The surface this binder covered was mostly helical, with several arginines, a patch of aromatic and aliphatic side chains, and an adjoining loop and strands. It belongs to a helix-turn-helix domain-containing protein, and the binder was an antibody Fv. Nothing here was measured at the bench: the structures and all effects on binding are a model's predictions.

Target sequence: MVANMTPTETPAPPTEGTVTEASNAFDIPKRSLHRAIERGMIPARKIGPLFVVDMEAARLYGEVFKARRALDAYTGRAGGDE

Starting Fv: VH: QVQLVQSGAEVKKPGASVKVSCKASGYTFTDFYINWMRQAPGQGLEWMGRINPQNGETTYADKFQGRVTFTLDTSISTAYMELSRLRSDDTAVYYCARSDIAVLGALPYWGQGTLVTVSS VL: DVVMTQSPLSLPVTLGQPASISCRSSQSLVYSDGFRLLHWYLQKPGQSPQLLIYLGSMRASGVPDRFSGSGSGTDFTLKISRVEAEDVGVYYCMQDYQDPETFGQGTKLEIK

Predicted starting complex, target first:
Amino acid sequence: MVANMTPTETPAPPTEGTVTEASNAFDIPKRSLHRAIERGMIPARKIGPLFVVDMEAARLYGEVFKARRALDAYTGRAGGDE
Amino acid sequence: QVQLVQSGAEVKKPGASVKVSCKASGYTFTDFYINWMRQAPGQGLEWMGRINPQNGETTYADKFQGRVTFTLDTSISTAYMELSRLRSDDTAVYYCARSDIAVLGALPYWGQGTLVTVSS
Amino acid sequence: DVVMTQSPLSLPVTLGQPASISCRSSQSLVYSDGFRLLHWYLQKPGQSPQLLIYLGSMRASGVPDRFSGSGSGTDFTLKISRVEAEDVGVYYCMQDYQDPETFGQGTKLEIK
Repeated sequence: MVANMTPTETPAPPTEGTVTEASNAFDIPKRSLHRAIERGMIPARKIGPLFVVDMEAARLYGEVFKARRALDAYTGRAGGDE
Repeated sequence: QVQLVQSGAEVKKPGASVKVSCKASGYTFTDFYINWMRQAPGQGLEWMGRINPQNGETTYADKFQGRVTFTLDTSISTAYMELSRLRSDDTAVYYCARSDIAVLGALPYWGQGTLVTVSS
Repeated sequence: DVVMTQSPLSLPVTLGQPASISCRSSQSLVYSDGFRLLHWYLQKPGQSPQLLIYLGSMRASGVPDRFSGSGSGTDFTLKISRVEAEDVGVYYCMQDYQDPETFGQGTKLEIK
């Protein structure tokens, strides 16, 4: 009898993570995440000296961050006024 | 739709205090900081500080430290700015504003402003 | 504090002509991730400020493409390719590189 190899349900991703975990998961520089927290762009709470962030918000921030970098590169190649 | 609605204009005597409210709607209030700015008549904009609605943590510009207090009532999605020991040069329009992730921390949402007049 | 210096402070412009506003910061506004932490706001007469340009060159939602931002480091420029009547107001640059966040003095654009 072949065991069921197809996962029918995957565990939900963690709802919270450290800045380091978010940085690794979404490829965002830690300094950028720290600034995002300090400016209120990503919900976070402090546990002692550490920030724990909402991982979905960090993911969305990362999408905006990368899209913005791509747009900067594109408009720079298109020859905007500088 | 994100909206910030401020309390009405105030007239105060020197030495008094004023408390301006900023009611937020159209988003989860505790997810984004509220910034406070002011603008004296005919003058430019000046940042006063910000508050984290999730935990009440505040940052005040040094110029206002000791005279300004930011507070919250999360049950009605409202932020408050209280300025004490008012002087005539505190006459200004006071603004609340919210940052947004889509513009990486810039301020796309502003309240309509509250004129505070301090006169003898 | 980061000092933001705008020029000119008064800018009379003929309708349909270009306009250019300069903003200089007392230190570099390029963050460690390469983003320029410099934004432009327009305050039309009797209104709250509205975001025009963020991160030096990105247009906010609904802002016409006749507005453009450029520059890096300490020198930034806002350009309007063809000024329209609705562009009247005071333009502010603003940095959020470090606390306190600071604004330029403003440039009043008027139709002459």

Binder residues carry H: or L: for the heavy or light chain, and target residues have no prefix. Numbering runs sequentially along each chain and follows no antibody scheme. Each variant was made from, and compared with, the current lead, initially the starting Fv.

With H:Tyr33 to Gly, in CDR-H1, the modelled interaction got much stronger. The tyrosine had hydrogen-bonded to the Ile37 backbone and rested against Glu38, Arg39 and Gly40. Glycine instead made a backbone-to-backbone hydrogen bond with Gly40, and H:Gln54 came against Pro43. Removing the ring probably let the main chains approach more closely. This variant became the current lead.

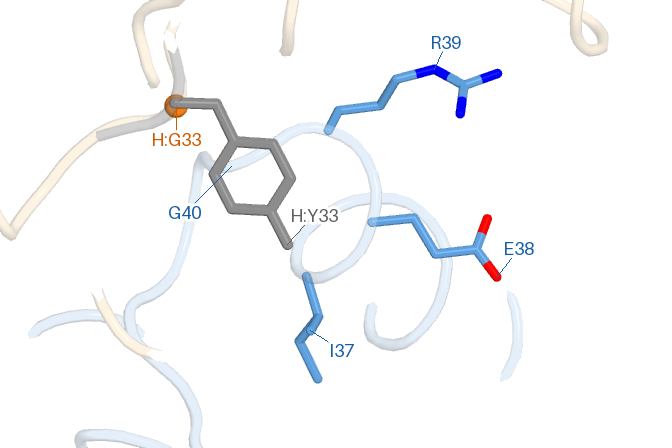
H:Tyr33 to Gly beside Ile37, Glu38, Arg39 and Gly40, with the old side chain gray, the new residue orange and the target's residues blue. The close-ups each come from a single predicted structure, whose polar contacts are dashed; a bond that most other predictions lack is treated as absent in the text.

L:Phe35 to Gly, in CDR-L1, was predicted to be very harmful. The phenyl ring had lain against Phe65, Arg68 and Arg69, whereas glycine held no lasting contact. An aromatic ring can cover both another ring and the long stems of arginines, and losing that cover likely explains the cost.

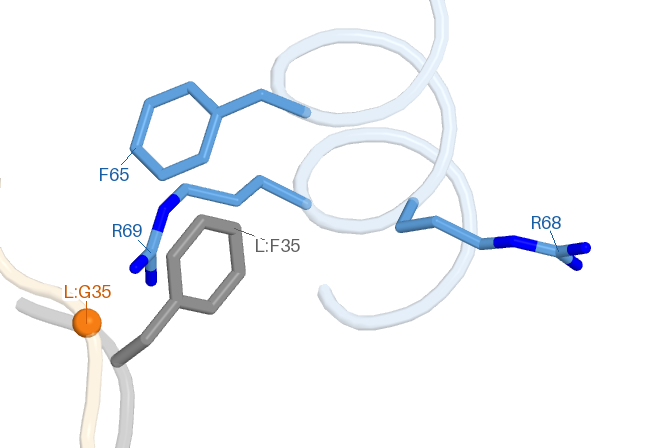
L:Phe35 to Gly, shown with Phe65, Arg68 and Arg69.

Changing L:Tyr31 to Asp in the same loop left the modelled interaction about as strong as before. The tyrosine's contacts with Arg31 and Arg35 disappeared, as did hydrogen bonds from L:Asp33 to Ser32 and Arg69, while H:Glu57 reached Phe51. The contacts do not readily explain why these losses cost so little. The change was not kept.

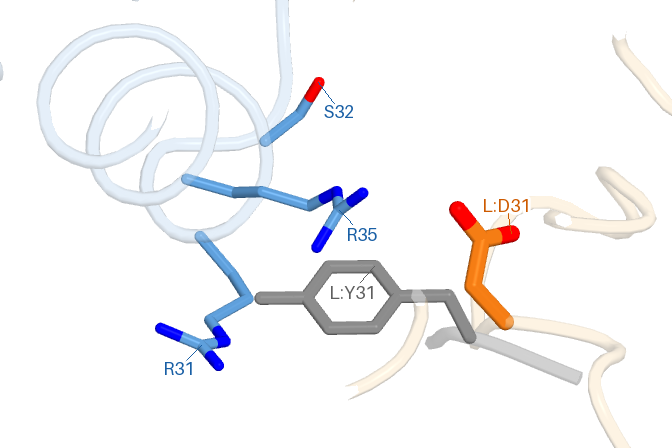
Arg31, Ser32 and Arg35 near the change of L:Tyr31 to Asp.

H:Leu104 to His, in CDR-H3, made the modelled interaction much weaker. Leucine had nestled among Tyr61, Val64, Phe65 and Arg68. With histidine the Fv adopted a different pose, in which the new ring touched and hydrogen-bonded to Arg31. A polar ring seems a poor match for the largely nonpolar site that leucine filled.

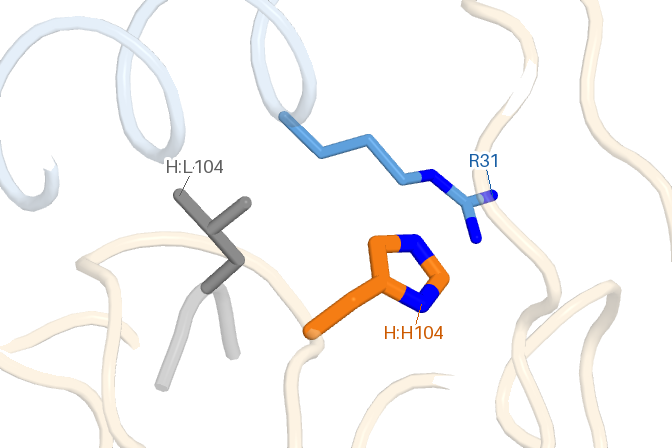
H:Leu104 to His near Arg31, with the old binder superimposed on the new pose.

H:Asp31 to His, in CDR-H1, was predicted to be helpful. Both residues leaned against Pro43; elsewhere, L:Ser32 gained a hydrogen bond to Arg31 and L:Met58 lost touch with Asp72. A histidine ring may suit proline's nonpolar face better than a carboxylate does, though the contacts alone do not settle that. The change was carried forward.

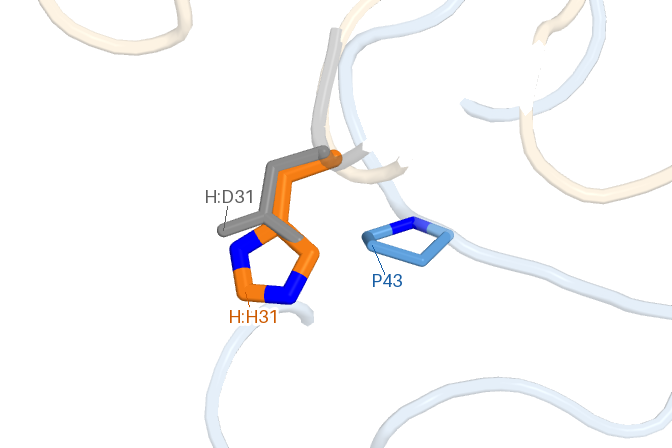
H:Asp31 to His next to Pro43.

Pairing H:Arg50 to Lys in CDR-H2 with H:Leu104 to Val weakened the modelled interaction greatly. Lysine traded arginine's hydrogen bond to the Glu38 backbone for a salt bridge with that residue, and remained near the like charge of Arg39. The shorter valine kept Tyr61 but lost Val64, Phe65 and Arg68. An underfilled hydrophobic site is a plausible cause, but neither change was tried alone.

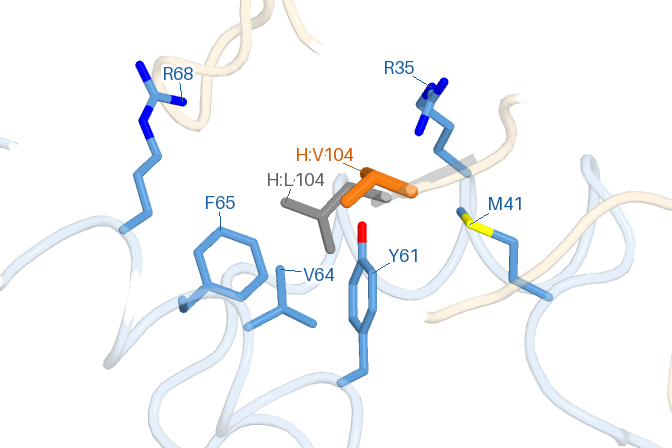
H:Leu104 to Val among Arg35, Met41, Tyr61, Val64, Phe65 and Arg68.

The framework change L:Tyr54 to Phe was predicted to be harmless, with no real gain. Tyrosine had hydrogen-bonded to Arg68, and phenylalanine, lacking the hydroxyl, simply lay against it. Either contact apparently served, and the current lead kept its tyrosine.

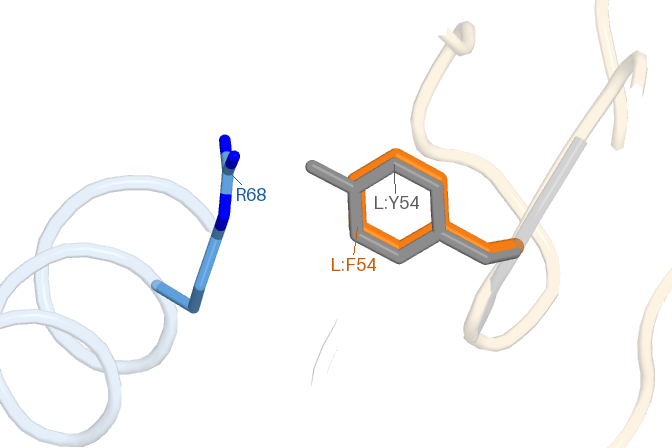
L:Tyr54 to Phe alongside Arg68.

In CDR-L3, L:Tyr97 to Asp was predicted to be harmful. Each residue only grazed Arg39, so the new acid gained no salt bridge. L:Ser32 lost its hydrogen bond to Arg31, while L:Tyr31 gained one to that residue's backbone. The cost may have been indirect, since contacts at the changed position do not account for it.

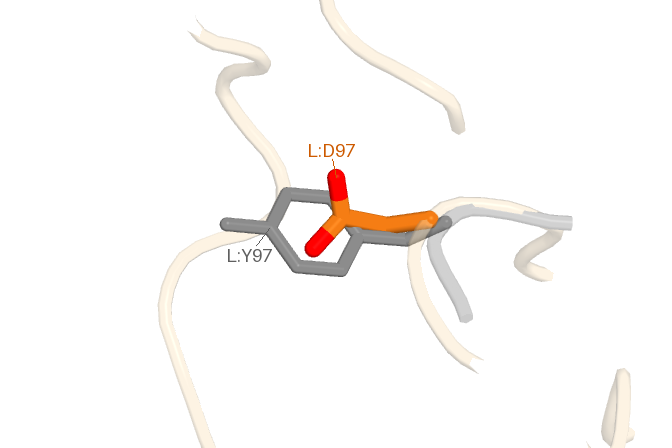
L:Tyr97 to Asp, with no target residue near enough to be drawn.

When H:Thr30 to Trp and H:Gly33 to Leu were combined in CDR-H1, the modelled interaction got far weaker. Threonine had just brushed Pro43, and tryptophan found no consistent partner. Leucine touched Arg39 and Gly40 but gave up the main-chain hydrogen bond, and bonds from H:Ser99 and H:Asn55 to the backbones of Gly40 and Ala44 also vanished. This fits the idea that bulk at H:33 holds the target loop away, although the tryptophan may share the blame.

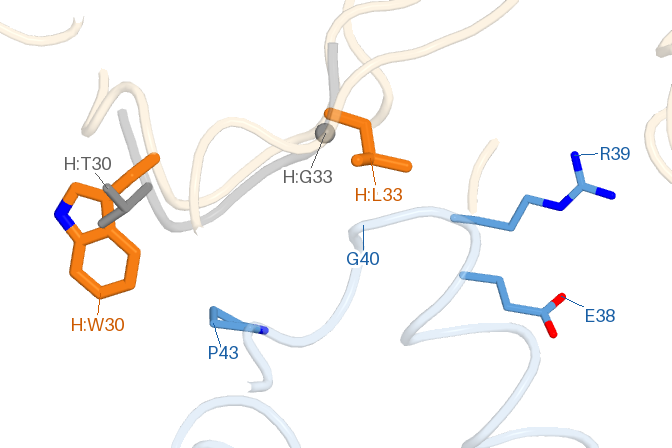
H:Thr30 to Trp and H:Gly33 to Leu with Glu38, Arg39, Gly40 and Pro43.

L:Ser32 to Gln, in CDR-L1, gave a weaker modelled interaction. Serine's hydroxyl had hydrogen-bonded to Arg31. Glutamine lay along that arginine and bonded through its own backbone instead, suggesting that the longer side chain could not put its polar end in the same place.

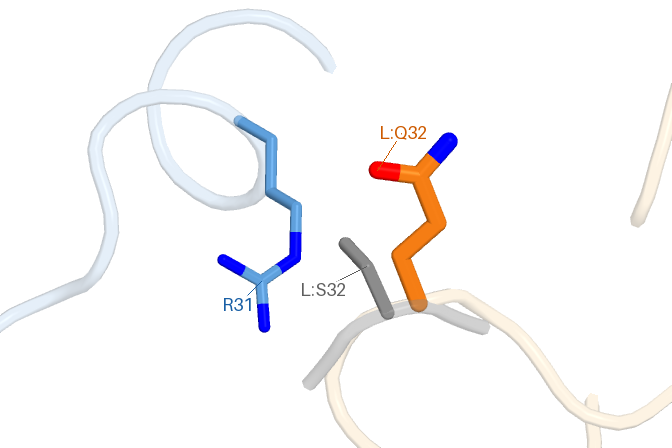
L:Ser32 to Gln beside Arg31.

A variant carrying H:Gln54 to Val in CDR-H2 and L:Phe35 to Gln was predicted to be strongly harmful. Valine preserved the Pro43 contact, though neighbouring H:Asn55 lost its bond to the Ala44 backbone. The light-chain glutamine reached Phe65 but no longer Arg68 or Arg69. That echoes the earlier removal of this ring, but the two changes' effects cannot be separated.

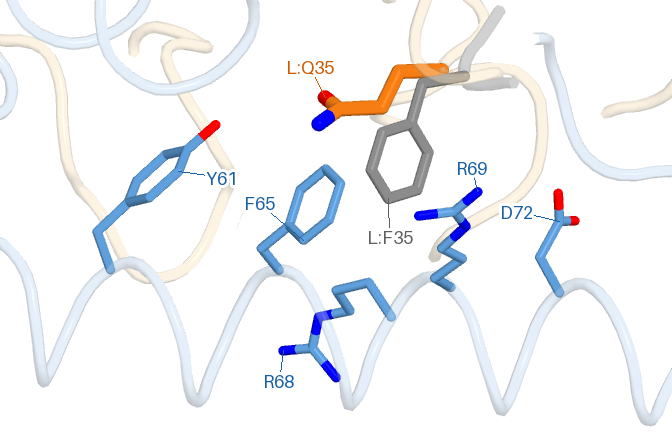
L:Phe35 to Gln with Tyr61, Phe65, Arg68, Arg69 and Asp72.

After L:Ser32 to Gly, the modelled interaction got weaker. The hydrogen bond to Arg31 was gone, leaving only a glancing contact. With both a longer and a smaller residue faring worse, serine's short polar side chain appeared to be the useful feature.

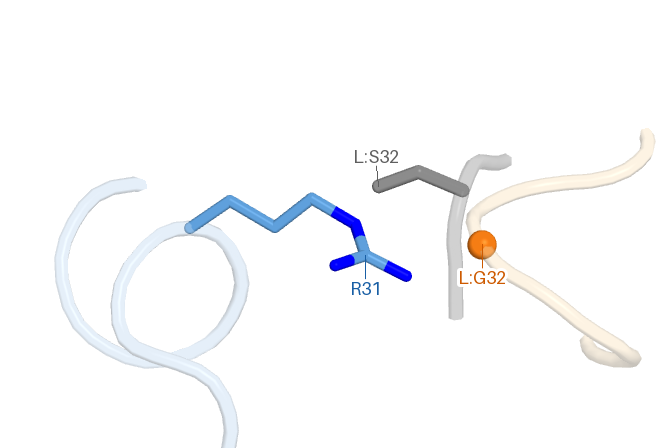
Arg31 and the change of L:Ser32 to Gly.

L:Ser57 to Arg, in CDR-L2, was predicted to be neutral. Serine had scarcely reached Asp72, while arginine hydrogen-bonded to its backbone and formed salt bridges with Asp72 and Asp81. Such pairs may only repay the cost of desolvating the charges and ordering a flexible side chain. The current lead stayed unchanged.

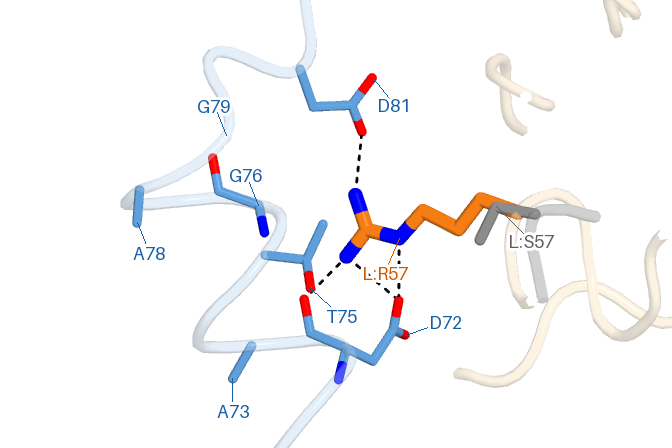
L:Ser57 to Arg with nearby target residues, including Asp72 and Asp81.

Nearby, L:Arg59 to Tyr made no appreciable difference to the modelled interaction. Neither residue engaged the target consistently, which probably explains the indifference, although L:Met58 regained contact with Asp72. This change was also set aside.

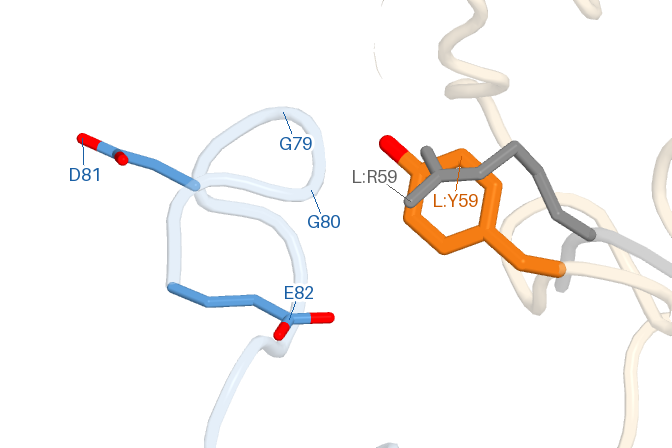
L:Arg59 to Tyr, shown with Gly79, Gly80, Asp81 and Glu82.

H:Phe32 to Tyr, in CDR-H1, was predicted to be harmless but no help, and was not adopted. Both rings sat at the fringe of Gly40 and Met41, where the added hydroxyl found no bond to the target. H:Ile101 lost contact with Met41 and Val64, and L:Met58 picked up Asp72, without evident net effect.

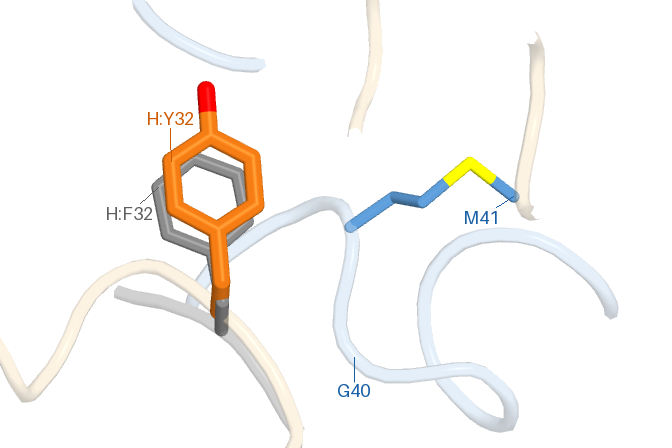
H:Phe32 to Tyr near Gly40 and Met41.

L:Phe35 to Tyr was predicted to be harmful. Tyrosine retained the contacts with Phe65, Arg68 and Arg69 and even added hydrogen bonds to the backbones of Phe65 and Arg69, so the contacts do not explain the decline. Perhaps burying a hydroxyl against the helix cost more than those bonds returned.

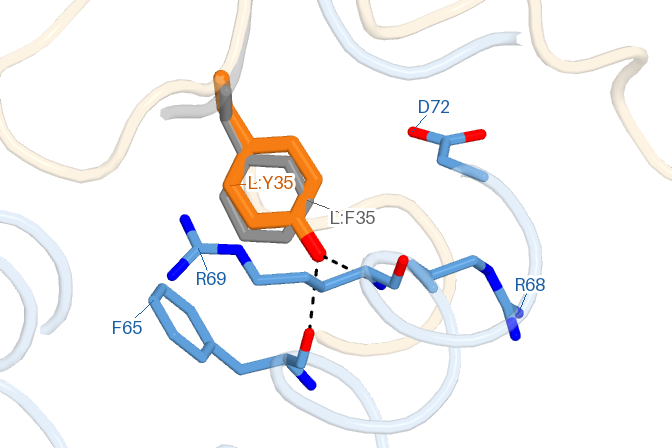
L:Phe35 to Tyr among Phe65, Arg68, Arg69 and Asp72.

Together, H:Ser99 to Pro in CDR-H3 and L:Met58 to His in CDR-L2 made the modelled interaction stronger. Proline surrendered serine's hydrogen bonds to the Arg39 and Gly40 backbones and only skimmed that loop. Histidine kept methionine's contact with Arg68, added Leu71 and hydrogen-bonded to Asp72. Proline may have stiffened CDR-H3, or histidine may have fitted the helix better, but neither was isolated. Both joined the current lead.

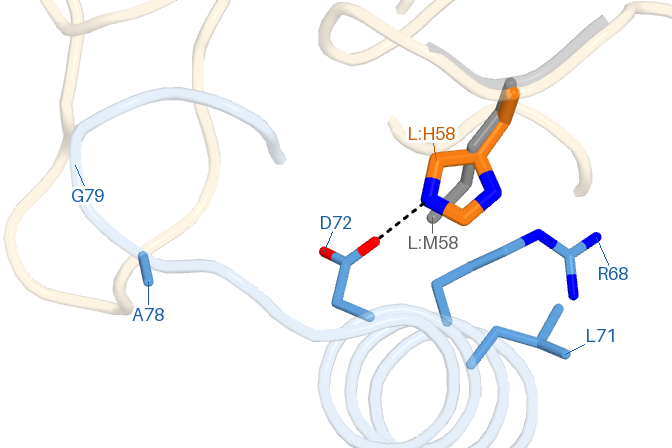
L:Met58 to His with Arg68, Leu71, Asp72, Ala78 and Gly79.

With H:Leu104 to Tyr, the modelled interaction became much weaker. Tyrosine hydrogen-bonded to Tyr61 and touched both it and Phe65, but lost leucine's contacts with Val64 and Arg68. Considered alongside histidine and valine, this suggests that the site favored leucine's particular length and branched shape.

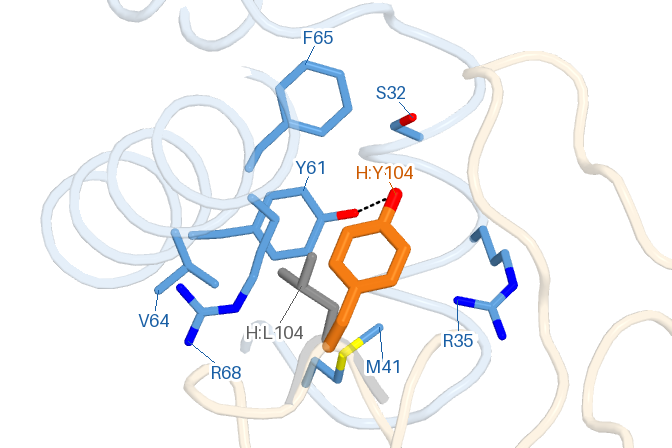
H:Leu104 to Tyr amid target residues including Tyr61, Val64, Phe65 and Arg68.

The best design overall therefore carried H:Asp31 to His, H:Tyr33 to Gly, H:Ser99 to Pro and L:Met58 to His. Its predicted interaction was far stronger than that of the starting Fv, and its interface was modelled with confidence.

Final Fv: VH: QVQLVQSGAEVKKPGASVKVSCKASGYTFTHFGINWMRQAPGQGLEWMGRINPQNGETTYADKFQGRVTFTLDTSISTAYMELSRLRSDDTAVYYCARPDIAVLGALPYWGQGTLVTVSS VL: DVVMTQSPLSLPVTLGQPASISCRSSQSLVYSDGFRLLHWYLQKPGQSPQLLIYLGSHRASGVPDRFSGSGSGTDFTLKISRVEAEDVGVYYCMQDYQDPETFGQGTKLEIK

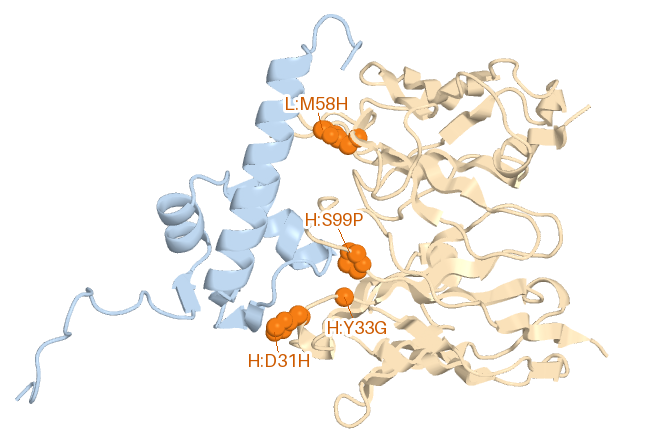
The whole final complex, with the target pale blue, the binder pale orange and side chains that differ from the start as orange spheres.

For this target, the predictions favored well-fitted nonpolar side chains on the helical face from Tyr61 to Arg69: leucine at H:104 and phenylalanine at L:35. At the loop around Gly40 they favored glycine at H:33, which allowed a main-chain hydrogen bond, and histidine at H:31 against Pro43. Serine was preferred at L:32, facing Arg31, and proline at H:99 with histidine at L:58 helped as a pair. The acids L:Asp96, L:Asp99 and L:Glu101 met Arg35 or Arg39 in the final model, though their contribution was never probed.

The predictions argued against reshaping H:Leu104, removing the ring of L:Phe35 or making it more polar, putting bulk at H:33, lengthening or trimming L:Ser32, and placing aspartate at L:97. Extra hydrogen bonds and peripheral salt bridges brought no reliable predicted gain, so the features to preserve first are the close nonpolar fit on the helix and room for the backbone to approach Gly40.